# A helical minibinder at the surface of CheA

A methionine on a helix of the target, next to a glycine and an alanine, forms a nonpolar patch among charged residues. The target is the chemotaxis histidine kinase CheA from Rhodobacterales, possibly a single domain of it, and the binder has 89 residues. All structures and effects described here are computed, without laboratory measurement.

Target sequence: MIEHQKDLSYDDRIAQVRKRFIHTLKDRLDDVLNVVQGEPESSGGETHVRKVHRLLHDMSGNAAMLELDTIEQIVRKGVDIAEHVDTTGADLTQTQITALEAIIQDAHAAAAQLREHYSTL

Starting binder: SRRERRERLRERMRDNPVMARVFERIDELEAFAEELGEEPPADYEPEKLDILEQAVDEGDEELYNHLARQLIPYLDRVIEKRRERRRRQ

Modelled complex:
Amino acid sequence: MIEHQKDLSYDDRIAQVRKRFIHTLKDRLDDVLNVVQGEPESSGGETHVRKVHRLLHDMSGNAAMLELDTIEQIVRKGVDIAEHVDTTGADLTQTQITALEAIIQDAHAAAAQLREHYSTL
Amino acid sequence: SRRERRERLRERMRDNPVMARVFERIDELEAFAEELGEEPPADYEPEKLDILEQAVDEGDEELYNHLARQLIPYLDRVIEKRRERRRRQ
Repeated sequence: MIEHQKDLSYDDRIAQVRKRFIHTLKDRLDDVLNVVQGEPESSGGETHVRKVHRLLHDMSGNAAMLELDTIEQIVRKGVDIAEHVDTTGADLTQTQITALEAIIQDAHAAAAQLREHYSTL
Repeated sequence: SRRERRERLRERMRDNPVMARVFERIDELEAFAEELGEEPPADYEPEKLDILEQAVDEGDEELYNHLARQLIPYLDRVIEKRRERRRRQ
């Protein structure tokens, strides 16, 4: 048998960090959806597209760091859309808004499954 | 204060080789943003590192080194995507 690291303190600490992040996902996804749908809320010169890009990138990076591959993969699709539009200086088209909404719905579903999974731990 | 938190983390971790690798990648991404005329920190706010910073504040070296090691491949993918885009333009 390969020796497993069974340090409850270490495994618990990683699991608690993942659990905390997973519990933030609904609010993070709701925030991105609000921005995608055209309600600017921040000052500081940031465009809607820049804010969408930043919020999605933050979720994707945290998911990658915590090895939450399903969330990272779904959110990265949104990062790719927002980054492309941001670098061209354009606004989101209706087609891109619809695509982002679908991606956000997929991420919500994945987040719900993760919440259920981590509730048994 | 968000940018200030990131620079404080960099200074606190200046002798940590894993964290140094993270900050090398962040520096490269900021250089790409500056070349494009973007306002730093357009893509990277200190808040993206707050999970890491909390582990550092708690003194949990095993945890924050692990998290940093997992972040590095993500940053490498972002950098490579930006390099590929530059080559095509």

Initially, binder Ile51, Leu52, Leu67, Gln70 and Leu71 surround that methionine, target Met65. Each candidate carries substitutions in the parent sequence, the best design up to that point, and is compared with it.

## The surface from target His57 to Met65

With Tyr74Trp in place, the binder is predicted to outperform the parent sequence. In helix 4, tyrosine lies across target His57, Ser60, Gly61 and Ala64 and hydrogen-bonds to His57. Tryptophan covers the same residues but bonds to Ser60 instead. Its larger ring plausibly suits the shallow surface left by these mostly small side chains. Trp74 is carried forward.

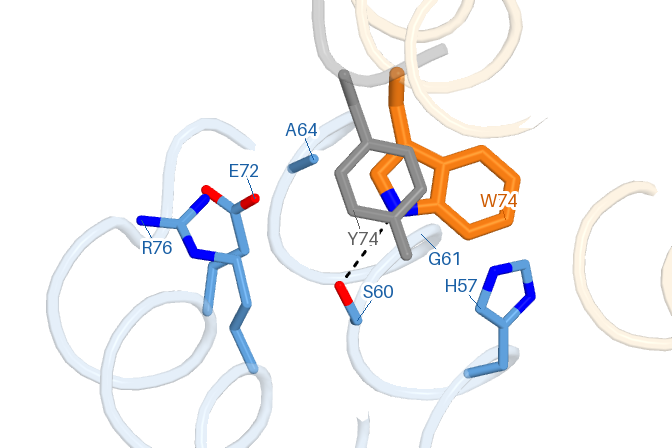
Tyr74Trp beside target His57, Ser60, Gly61 and Ala64, with the old side chain gray, the new one orange and target residues blue. Each close-up shows one of several predicted models, with close polar atoms joined by dashes; the discussion ignores those that don't recur across predictions.

In the presence of Lys48Gln, predicted binding appears greatly enhanced. The helix 3 lysine forms only a salt bridge with target Asp58. Glutamine hydrogen-bonds to the Asp58 side chain and backbone, bonds to Asn62 through its own side chain and backbone, and rests against Gly61, Asn62 and Met65. An amide both donates and accepts hydrogen bonds, which probably allows this closer fit. Gln48 joins the parent sequence.

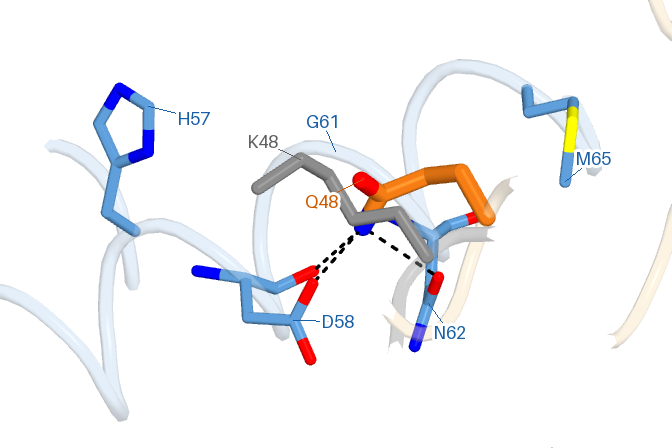
Lys48Gln with target Asp58, Gly61, Asn62 and Met65.

The Glu47Ser + Gln70Met variant should, by prediction, bind more tightly than the parent sequence. Glu47, in helix 3, pairs with target Arg28 but sits near the like-charged Asp58. Serine removes that repulsion and hydrogen-bonds to Arg28, Asp58 and Asn62, keeping the backbone bond to Asp58. In helix 4, methionine meets target Met65 and Glu67 as glutamine does, with a less polar side chain. Either substitution could account for the gain, and both are retained.

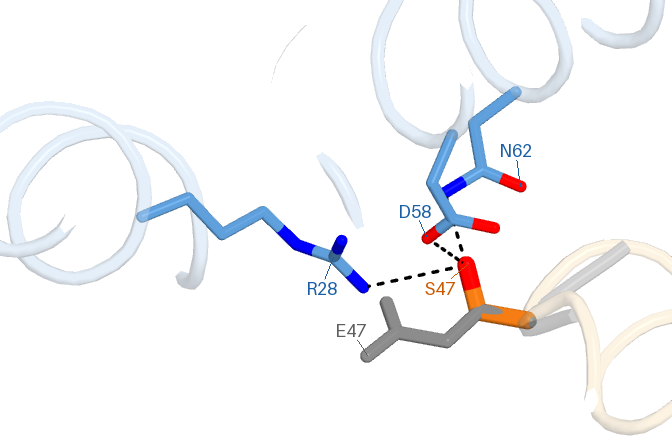
Glu47Ser with target Arg28, Asp58 and Asn62.

## Helix 4 and the binder loops

With Glu62Phe in place, the modelled binder underperforms the parent sequence. Both side chains touch target Tyr10 from helix 4, but only glutamate forms a salt bridge with Arg13. Binder Gln48 also loses a hydrogen bond to target Asn62. The aromatic ring seemingly cannot compensate for the ion pair, and Glu62 stays.

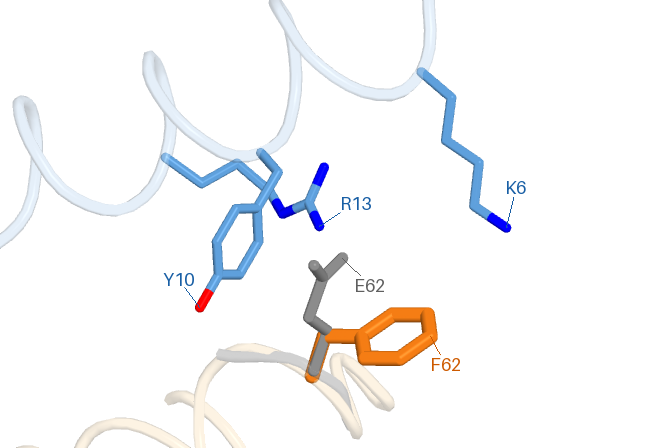
Glu62Phe with target Lys6, Tyr10 and Arg13.

In the presence of Pro41Leu + His66Ser, computed binding appears sharply diminished. Loop residue Pro41 rests against target Glu46 and Arg54, whereas leucine only grazes Arg50 and His53. In helix 4, serine preserves the histidine's contact and hydrogen bond with target Tyr10 but loses the bond to Glu67. Binder Gln48 also gives up its bonds to target Asn62. A looser loop or the shorter side chain could be responsible, and neither is kept.

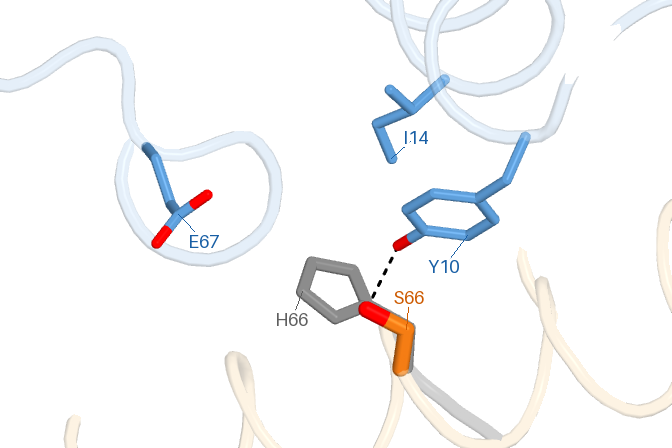
His66Ser with target Tyr10, Ile14 and Glu67.

The Glu45Ser + Val78Leu variant is expected to bind less tightly than the parent sequence. Loop residue Glu45 has no persistent contact in the parent, while serine hydrogen-bonds to target Asp58. Leucine, like valine, touches target His57 from helix 4. However, the bonds from binder Tyr44 to target Asp58 and binder Ser47 to target Arg28 disappear, so the new bond may come at its neighbors' expense. The pair, whose effects cannot be separated, is discarded.

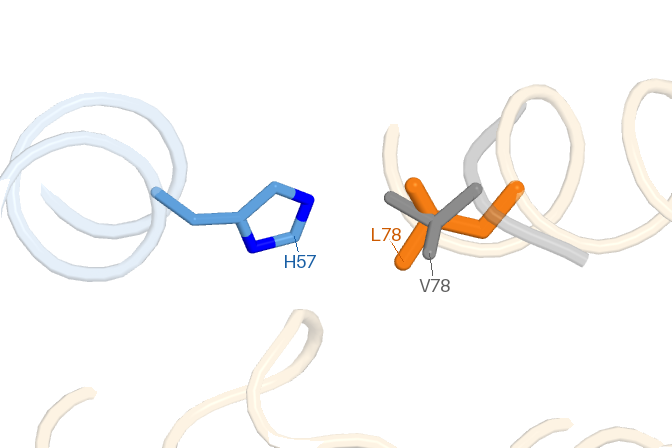
Val78Leu with target His57.

With Asp60Glu in place, the binder falls far below the parent sequence in the prediction. Aspartate, in the loop before helix 4, lies against target Arg13 and forms a salt bridge with it. With glutamate, the binder cannot be placed reliably, so no new contacts explain the result. Since charge is conserved, side-chain length or loop geometry may matter. Asp60 remains.

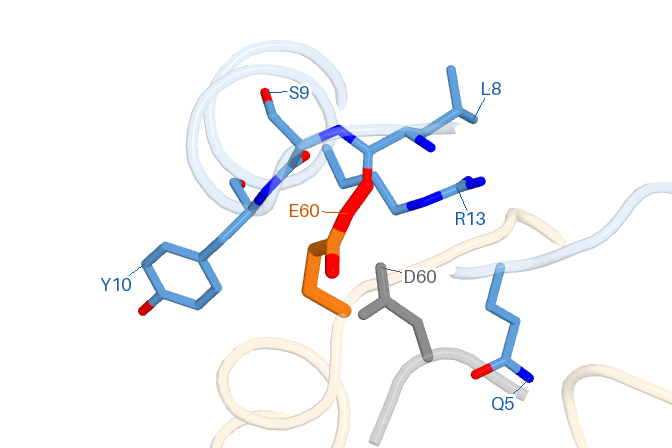
Asp60Glu with target Tyr10, Arg13 and nearby residues.

In the presence of Met70Glu, modelled binding appears diminished. Glutamate still touches target Met65 and Glu67, but brings a negative charge next to Glu67. Repulsion, together with the cost of placing a carboxylate against methionine, is a likely cause. Met70 is retained.

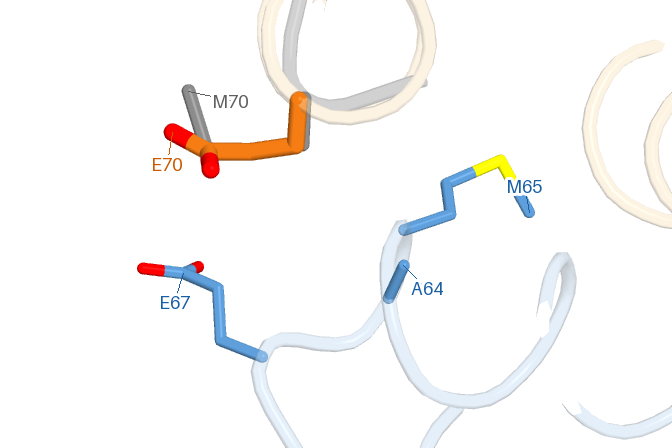
Met70Glu with target Ala64, Met65 and Glu67.

The Val78Asn variant is predicted to bind about as well as the parent sequence. Valine's nonpolar contact with target His57 gives way to a hydrogen bond, and binder Leu63 loses touch with target Val17. Histidine offers both a flat ring and polar nitrogens, which may make the exchange even. The parent keeps Val78.

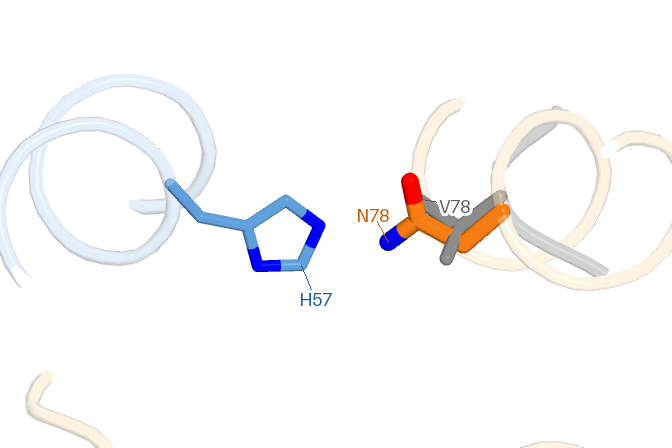
Val78Asn with target His57.

With Tyr44Pro + Leu71Tyr in place, the binder is computed to underperform the parent sequence. Loop residue Tyr44 leans on target Arg54 and hydrogen-bonds to Asp58, whereas proline makes no lasting contact. At position 71 in helix 4, tyrosine touches target Met65 just as leucine does. The lost loop contacts are the more visible change, although the bulkier ring could also contribute. Neither substitution is adopted.

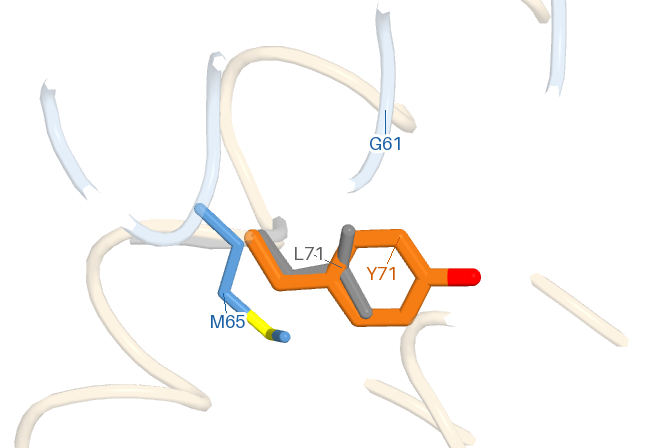
Leu71Tyr with target Gly61 and Met65.

## Around target Asp58 and Met65

In the presence of Gln48Arg, predicted binding appears weaker. Arginine forms a salt bridge with target Asp58 and touches Asn62, but lacks the glutamine's hydrogen-bond network and its contacts with Gly61 and Met65. As with the original lysine, a long cation seems to fit less well than an amide. Gln48 stays.

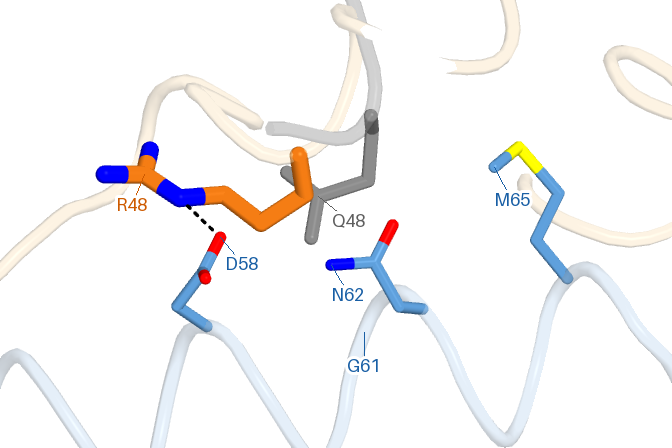
Gln48Arg with target Asp58, Gly61, Asn62 and Met65.

The Tyr44Asp variant is expected to bind less tightly than the parent sequence. Aspartate holds neither target Arg54 nor Asp58, and the bonds from binder Ser47 to target Arg28 and binder Gln48 to the target Asp58 backbone also lapse. This single substitution suggests that tyrosine's ring and hydroxyl help seat the neighboring residues. Tyr44 is kept.

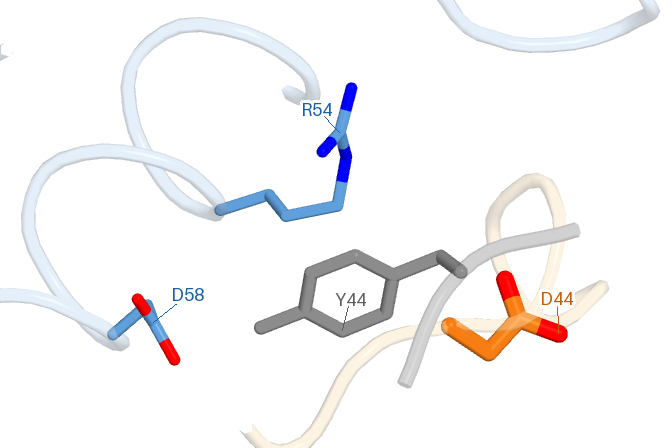
Tyr44Asp with target Arg54 and Asp58.

With Tyr44Gln + Met70Val in place, the modelled binder trails the parent sequence. Glutamine maintains the contact with target Arg54 but not the bond to Asp58, and binder Pro41 leaves target Glu46 and Arg54. Valine meets target Met65 and Glu67 as methionine does, though with less reach. The result agrees with the other Tyr44 replacements, but valine may share responsibility. Both substitutions are dropped.

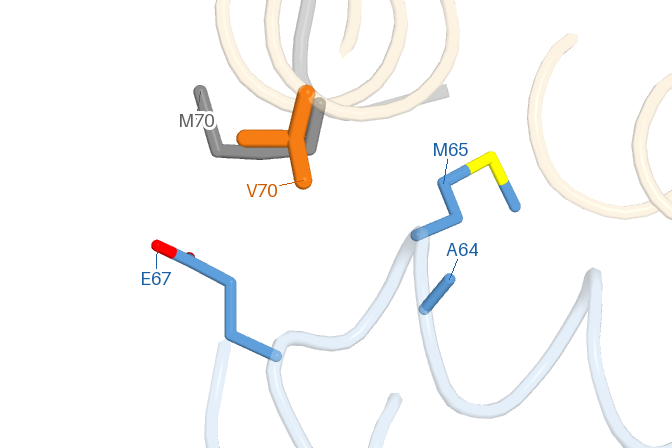
Met70Val with target Ala64, Met65 and Glu67.

In the presence of Trp74Tyr, a return to the starting residue, computed binding appears diminished. Tyrosine covers the same target residues and hydrogen-bonds to the His57 side chain and backbone, but the bond to Ser60 is lost. The preference for tryptophan thus persists in this later background, possibly reflecting its broader ring. Trp74 remains.

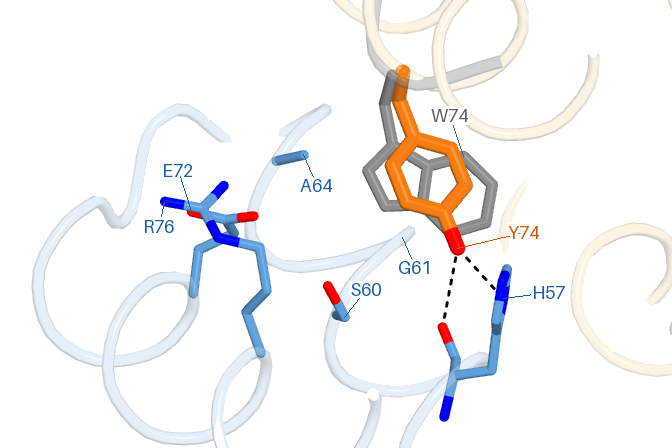
Trp74Tyr with target His57, Ser60, Gly61 and Ala64.

## The target's Tyr10 helix and Asn62 region

The Leu63Arg variant should, by prediction, bind far less tightly than the parent sequence. Leucine, in helix 4, sits against target Ile14 and Val17. Arginine keeps those contacts and also reaches Arg13. This places a positive charge on a hydrophobic patch beside another arginine, which probably explains the large loss. Leu63 is retained.

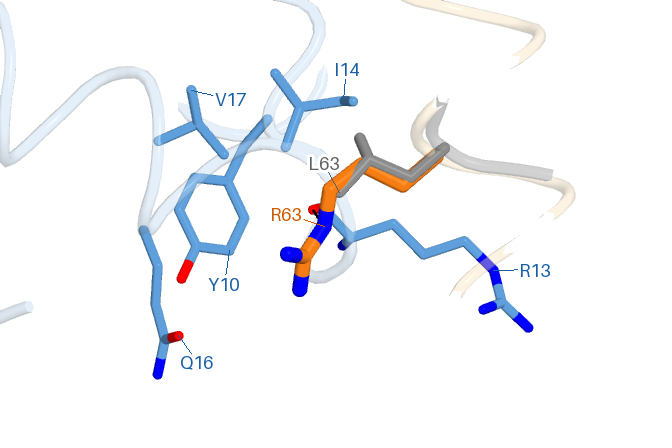
Leu63Arg with target Arg13, Ile14 and Val17.

With Ala20Arg + His66Pro in place, the binder is predicted to perform far below the parent sequence. Ala20, in helix 2, has no regular target contact, while His66 hydrogen-bonds to target Tyr10 and Glu67. No dependable bound arrangement emerges for this candidate. Proline lacks a backbone NH and may disrupt helix 4, but an effect of the arginine cannot be excluded. Neither is carried forward.

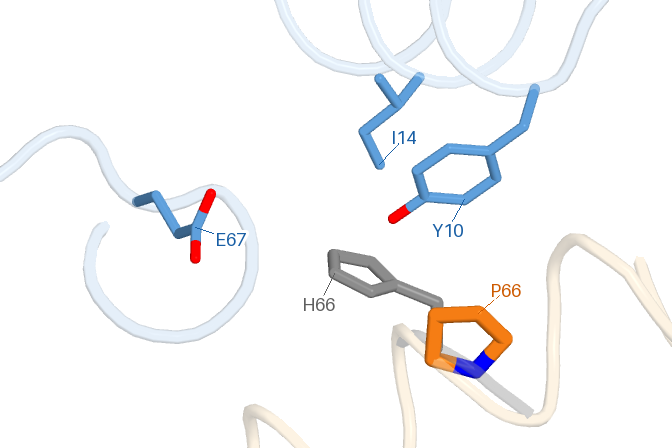
His66Pro with target Tyr10, Ile14 and Glu67.

In the presence of Gln48Thr, modelled binding appears diminished. Threonine only brushes target Asp58, Asn62 and Met65, and the glutamine's hydrogen bonds are gone. Binder Pro41 and Tyr44 also lose contact with target Arg54. A neutral polar group is apparently insufficient without glutamine's reach, and Gln48 stays.

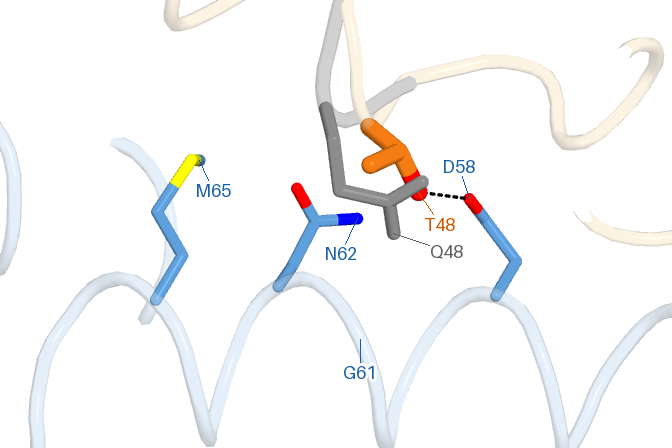
Gln48Thr with target Asp58, Gly61, Asn62 and Met65.

## The resulting interface

The best design carries Glu47Ser + Lys48Gln + Gln70Met + Tyr74Trp. Its modelled interface is confident, and it is predicted to bind far better than the starting binder.

Final binder: SRRERRERLRERMRDNPVMARVFERIDELEAFAEELGEEPPADYEPSQLDILEQAVDEGDEELYNHLARMLIPWLDRVIEKRRERRRRQ

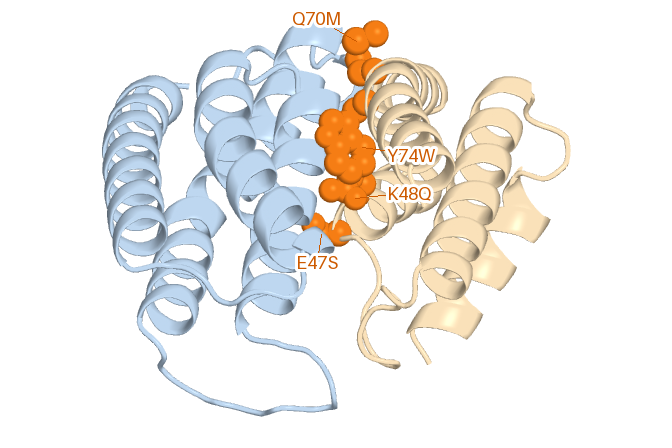
The final complex, with the target pale blue, the binder pale orange and side chains that differ from the start as orange spheres.

At the center of the site, the predictions favor glutamine at binder position 48, bonding to target Asp58 and Asn62, and tryptophan at 74, covering target His57, Ser60, Gly61 and Ala64. Binder Ile51, Leu52, Leu67, Met70 and Leu71 provide nonpolar cover for target Met65. Serine at 47 extends the polar network, although its benefit is seen only together with Met70.

At the margins, the predictions favor binder Tyr44 against target Arg54 and Asp58, binder Asp60 and Glu62 paired with target Arg13, and binder Leu63 on target Ile14 and Val17. Binder Pro41 and His66 also appear worth keeping, though neither is tested alone. Position 78 accepts valine or asparagine.

The predictions disfavor long cations or a short threonine at binder position 48, a positive charge at 63, a negative charge at 70, removal of the ring at 44 or the acid at 62, and even a slightly longer acid at 60.